Researcher: The target is an ankyrin from Saprospira.

Target sequence: MKNYLYLFLFLLSTQFLSAQKEAAFEAVRQGDLAKLQTLLKEDPTLLQAQNARGHNLLILAAYYEQADILAQLIKAGANLDHQDASGNTALMGVCFKGYAQALQQLIEAGATVDQENYNGATALTFAVTFGHEELAKALLDAGANPEHKDQRGMSIRQHAELQGDPKILALLAQYPLTEKDKN

Starting minibinder: GLVEYIARLIEKYQATTDKELREKIAYVISYYSGTPEEEVVERIKAGQTSKEAIKEMSKNSPFNPQ

Predicted structure:
């Protein structure tokens, strides 16, 4: 009987915490900034909460292009470099989606430009793969390595060649090997 | 998007006999679909290349947000 009481109280507490976490993730999906702010005020540890794919609120806001929520999460001190279950960051997510304003917000806030996911890809890998020339240029101007190779040895240029947009290939040609890379 | 990109990669895979290029294409499809490389190749060989089949292959992709 005593063991069932402890299990019952444990289950009640985990259901409440799970409901608050789900409410925060739903607020991000819906763009409900006011609800999210209320939830974060009640429990600031939601900034570190993760969904089943390892997304934090910041990554989800990036994927859903929730600009106001993204800005609020940055201001609230969200981990800009948090990696989901695949090692993807919010910066990689906006490069996959092509969200140029969100890219600038993350770069200006100090997101790590050349962070690698678990396949060795960077945000620049995604920008060239999905044909987002403006984002690729912004990353290169922010210091992204144009010579980066993923874990399979595929270069940024090889990913751009599979994508096939000649404007991206021409962009990459403007950032050749540095003297450091030659030495 | 993702489905259209994977569809173009499958077309490139089918248009070449170069084994090294096929391996790179299968790797990239696997990476974005979340499906193992060997299964990607099996699905292509089985003719599972329609947009509906690509959506099914990619249903658990890490690039589909929750």

Modeller: All structures and binding effects here come from computation rather than measurement.

Researcher: Can you tell me whether Y27D+S61M damages the binder's interface with the target?

Modeller: Yes, binding likely suffers. In binder helix 2, Y27 hydrogen-bonds to target D150 and lies against D150, R152 and M154, while the binder's loop residue S61 bonds through its backbone to target R53. The new design cannot be placed reliably, and neither substitution can be blamed alone. The start remains the reference, the best design so far, on which each new one is built.

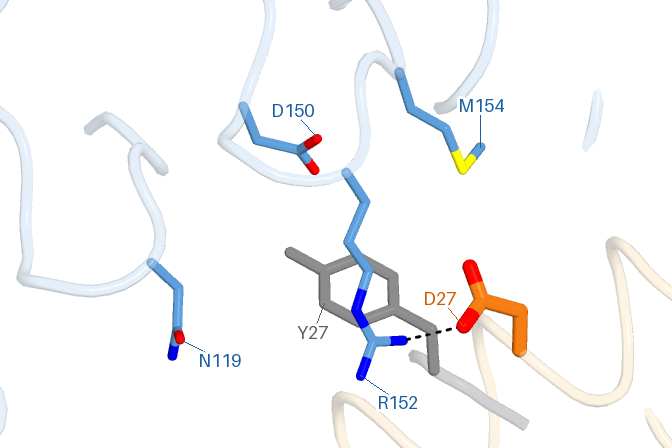
Y27D is shown near target D150, R152 and M154, with the old side chain gray, the new one orange and target residues blue. Throughout, dashed lines are the polar contacts of just the one model drawn; some don't hold up in repeat predictions, and the text doesn't count them.

Researcher: How would R8Q change the binder's engagement with the target?

Modeller: It leaves predicted engagement about the same. Arginine and glutamine at this helix 1 position both only graze target Q163, so R8 stays.

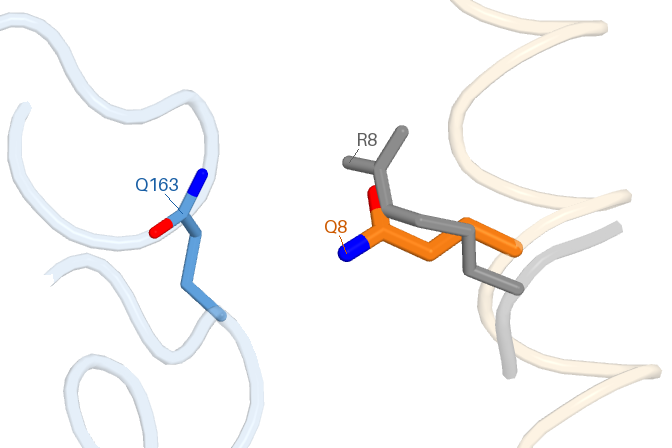
R8Q is shown beside target Q163.

Researcher: What's the likely effect of P62W+P65Y?

Modeller: Likely no real change. In the binder's loop, W62 keeps proline's contact with target S86, adds Y63 and N88, and makes a backbone hydrogen bond to R53. Binder Y65 keeps target Y63 but trades Y64 for H55. Meanwhile, packing disappears between binder L2 and target F96, and between binder Q66 and target R53, perhaps offsetting the gains. Neither substitution is kept.

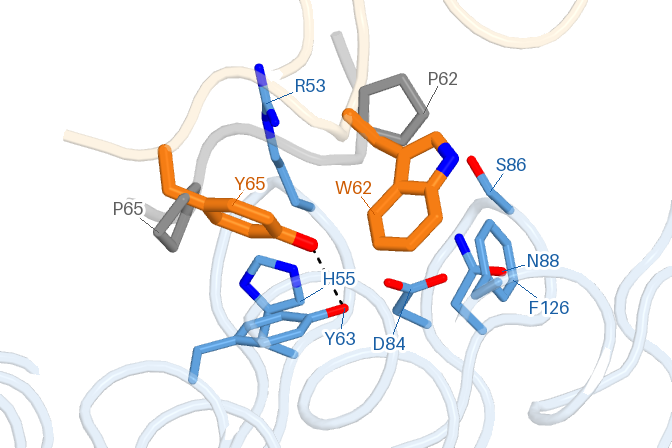
P62W+P65Y is shown with target R53, H55, Y63, S86 and N88.

Researcher: Is L9Q an improvement over the reference?

Modeller: Yes, a predicted improvement. The helix 1 leucine hardly reaches target L162, whereas glutamine rests against it and hydrogen-bonds to its backbone. Binder K12 also gains a bond to that backbone, and binder Y27 to target N119. A flexible, neutral side chain may fit this helix end of the target better. L9Q enters the reference.

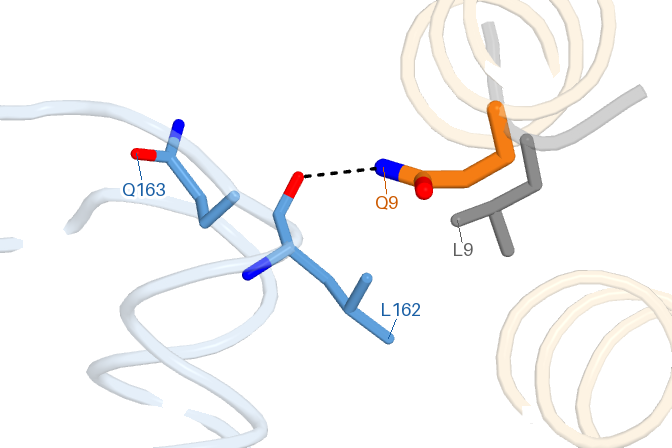
L9Q is shown beside target L162 and Q163.

Researcher: Could I25L weaken the interaction?

Modeller: Unlikely; it should stay similar. Either hydrophobic side chain at this helix 2 position merely brushes target L162. The reference keeps I25.

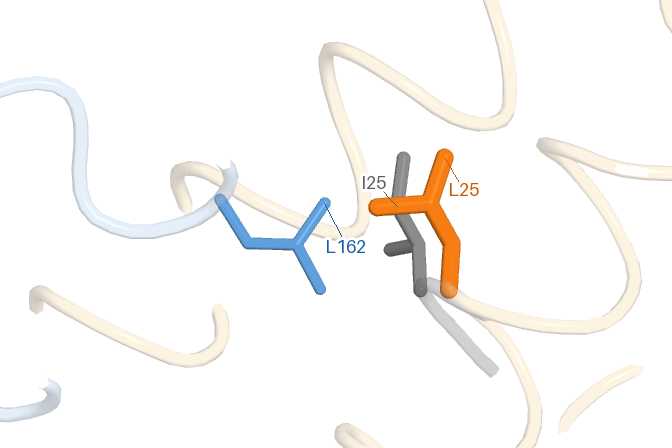
I25L is shown beside target L162.

Researcher: Does Q9R+S61A damage the interface?

Modeller: Yes, predicted binding suffers greatly, and the pair is dropped. Binder R9 still bonds to the backbone of target L162 but stops packing against that residue, while binder A61 preserves the backbone bond to target R53. Binder Y27 loses its bond to target N119, although helix 2 gains other contacts. I suspect the arginine, but this design does not isolate it.

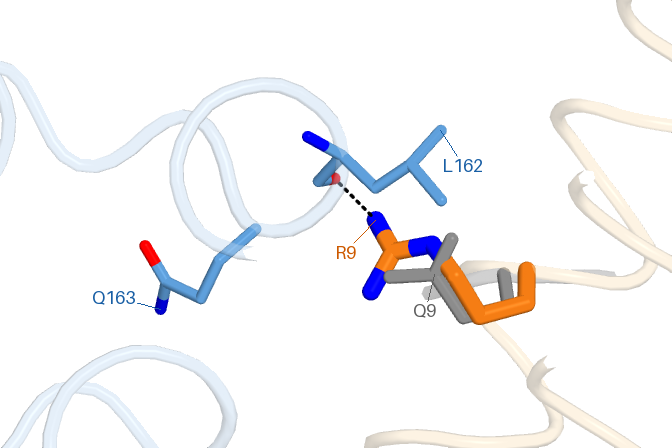
Q9R is shown beside target L162 and Q163.

Researcher: How would Y27S change engagement?

Modeller: It sharply weakens predicted engagement. The tyrosine hydrogen-bonds to target N119 and D150 and lies against R152 and M154; serine only skims R152. The salt bridge from binder E37 to target R152 also goes. Serine has a hydroxyl, but apparently lacks the ring's reach and packing surface. Y27 stays.

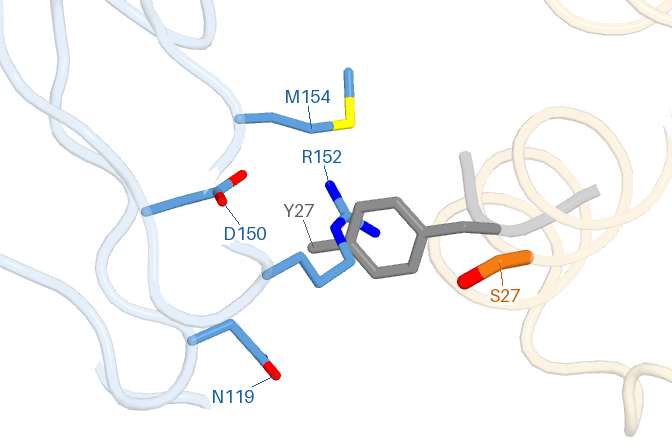
Y27S is shown among target N119, D150, R152 and M154.

Researcher: What's the likely effect of K12T+Y31Q?

Modeller: Likely little change, so the reference stands. In binder helix 1, T12 loses lysine's bond to the target L162 backbone. In helix 2, Q31 still sits against target N119 and hydrogen-bonds to it, replacing tyrosine's bond to N117. Binder Y27 exchanges its own bond to target N119 for packing against D150.

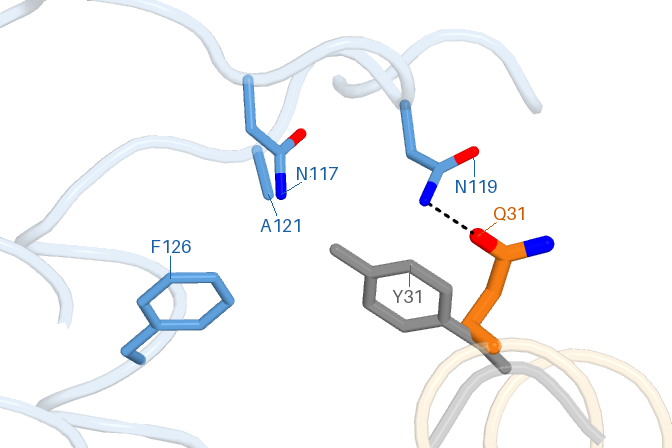
Y31Q is shown with target N117, N119, A121 and F126.

Researcher: Is V28K an improvement over the reference?

Modeller: No, it's a predicted step backward. Valine in helix 2 nestles against target M154 and L162. Lysine keeps L162 and hydrogen-bonds to target T129 and H159, but leaves M154. Binder K24 also loses target M154, and binder Q9 loses its hold on L162. The new polar contacts seem a poor exchange for that fit, so V28 stays.

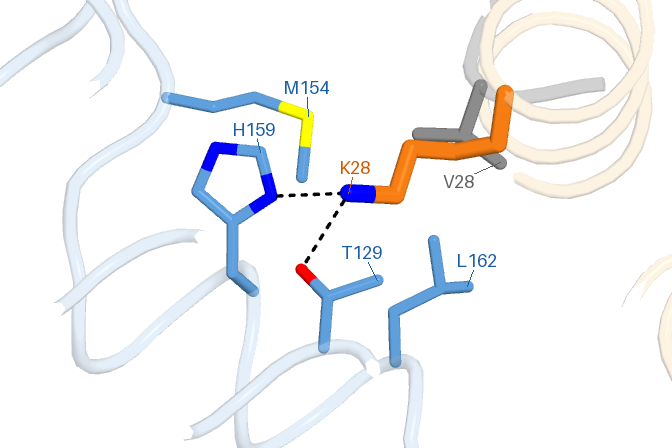
V28K is shown among target T129, M154, H159 and L162.

Researcher: Could Q9K weaken the interaction?

Modeller: Yes, it likely weakens it greatly. Like arginine, lysine keeps the bond to the target L162 backbone but loses the packing, and binder Y27 again loses its bond to target N119. This time the substitution stands alone, suggesting that a long, positively charged side chain is unwelcome here. Q9 stays.

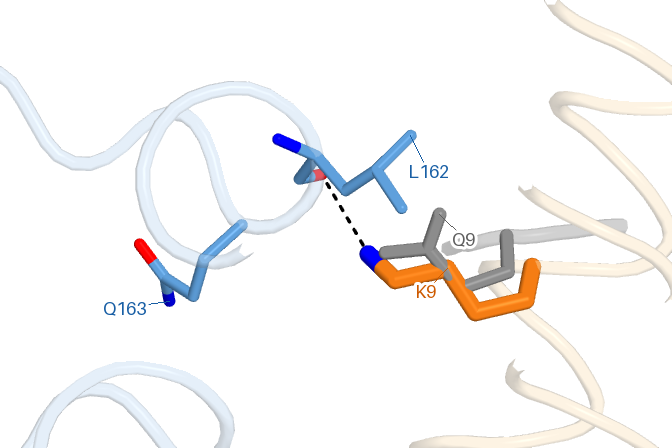
Q9K is shown beside target L162 and Q163.

Researcher: Can you tell me whether Y27R damages the interface?

Modeller: Yes, binding likely suffers badly. Tyrosine's hydrogen bonds and packing give way to a positive charge close to target R152, which also loses its salt bridge with binder E37. Repulsion plausibly adds to the cost of removing the ring. The reference keeps Y27.

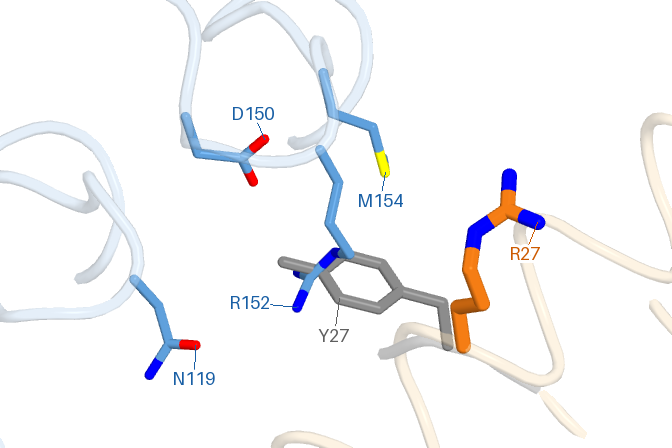
Y27R is shown among target N119, D150, R152 and M154.

Researcher: How would F63L+Q66E change engagement?

Modeller: It strengthens predicted engagement, and both substitutions join the reference. In the binder's loop, L63 keeps phenylalanine's contacts with target F96 and F126 and adds F130. Binder Q66 makes backbone bonds to target R29 and Y64 and leans on R53; E66 instead forms a salt bridge with R29, a hydrogen bond to Y64 and a backbone bond to R53. Leucine may suit the aromatic patch and glutamate the arginines, but their contributions are not separated.

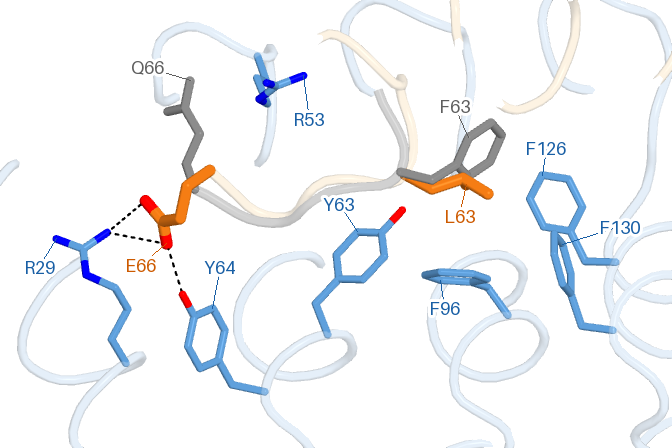
F63L+Q66E is shown with target R29, R53, Y64, F96, F126 and F130.

Researcher: What's the likely effect of L63M?

Modeller: Likely no real change. Methionine gives up target F130 but still covers F96 and F126, so the patch seems to accept different hydrophobic shapes. L63 stays.

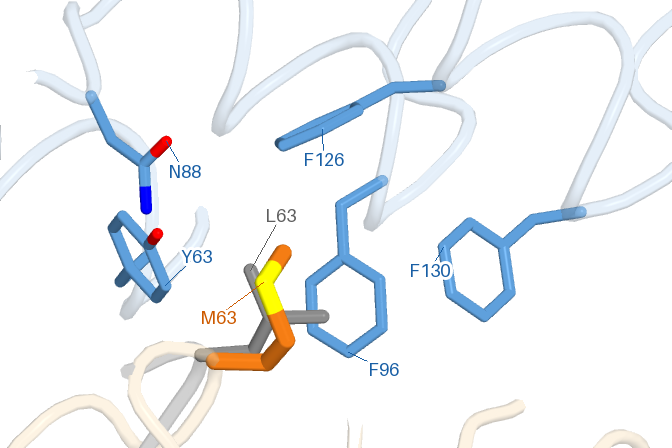
L63M is shown with target F96, F126 and F130.

Researcher: Is K12S an improvement over the reference?

Modeller: No, it's predicted to be on par and is not kept. Serine loses the bond to the target L162 backbone and finds no lasting contact. As with threonine earlier, that bond appears dispensable.

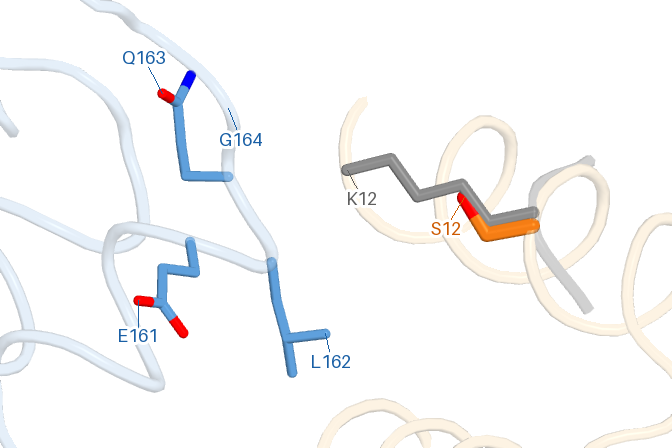
K12S is shown near target E161, L162, Q163 and G164.

Researcher: Could Q9M+E66Q weaken the interaction?

Modeller: Unlikely; it should stay similar. Binder M9 still lies against target L162, though neither it nor binder K12 bonds to that backbone. Binder Q66 loses the salt bridge to target R29 but makes a backbone bond to it and rests on R53. Neutral packing at position 9 may matter more than the hydrogen bond, and the charge at 66 may be optional, though the substitutions could mask each other. The reference is unchanged.

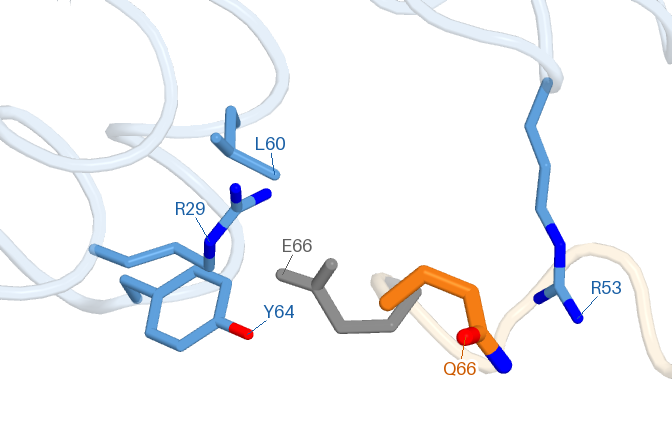
E66Q is shown with target R29, R53, L60 and Y64.

Researcher: Does Y31T damage the interface?

Modeller: No, it likely benefits binding, and T31 enters the reference. Tyrosine hydrogen-bonds to target N117 and sits against N119 and A121, whereas threonine scarcely meets N119. Binder Y32 also loses a hydrogen bond to target T129. The contacts do not explain this gain.

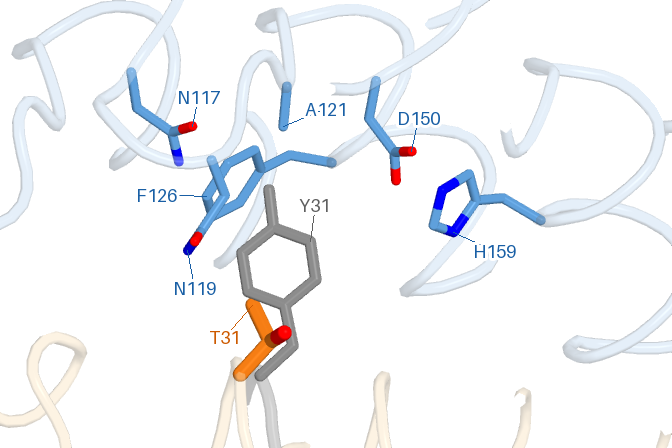
Y31T is shown with target N117, N119, A121 and F126.

Researcher: How would V28W+E66Y change engagement?

Modeller: It greatly weakens predicted engagement. Binder W28 abandons valine's partners, target M154 and L162, for N119, D150 and H159, while binder Y27 loses D150 and bonds to N119. In the reference, binder E66 now forms its salt bridge with target R53 and a backbone bond to R29; Y66 only grazes R53. Crowding around binder Y27, the lost terminal contacts or both could be responsible. Neither substitution is kept.

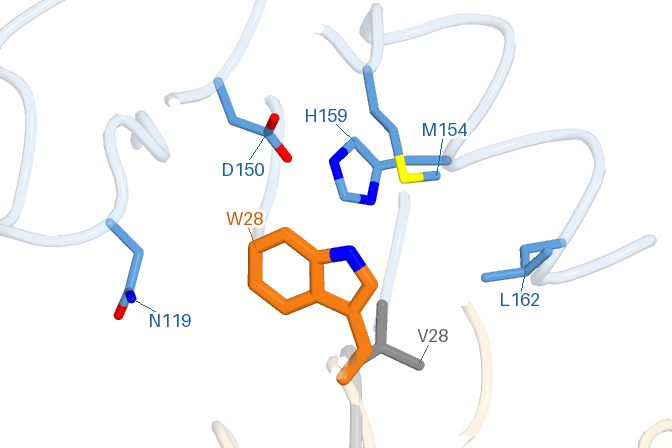
V28W is shown among target N119, D150, M154, H159 and L162.

Researcher: Which design is best overall?

Modeller: The one carrying L9Q+Y31T+F63L+Q66E. It is predicted to bind far better than the start, and its interface is modelled with confidence.

Final sequence: GLVEYIARQIEKYQATTDKELREKIAYVISTYSGTPEEEVVERIKAGQTSKEAIKEMSKNSPLNPE

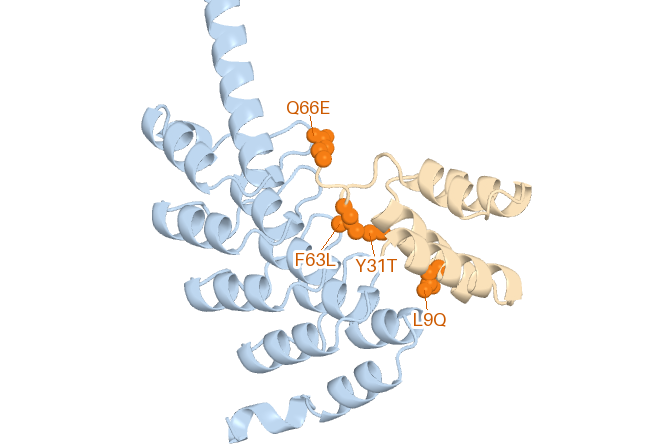
The final complex is shown with the target pale blue, the binder pale orange and the side chains that differ from the start as orange spheres.

Researcher: What does this target want from a binder?

Modeller: The predictions favor tyrosine at binder position 27, against target D150, R152 and M154, with binder E37 pairing with that arginine. Next to it, they favor a compact hydrophobic residue at 28, against target M154 and L162. Position 9 does well with neutral glutamine fitted against target L162, and methionine may also serve.

The target's aromatic patch of F96, F126 and F130 is covered by binder L2, Y5, Y32 and L63, with methionine comparable at 63; the other three positions are untested. The binder's loop holds target R53 and R29 through backbone bonds, and glutamate suits position 66 without being shown essential. Threonine is preferred to tyrosine at binder position 31, while 8, 12 and 25 tolerate the substitutions tried.

The predictions disfavor losing the ring at 27 and placing a positive charge at 9, 27 or 28. They also disfavor bulky aromatics at 28 and 66 together, and give no reason to choose a side chain simply because it adds contacts.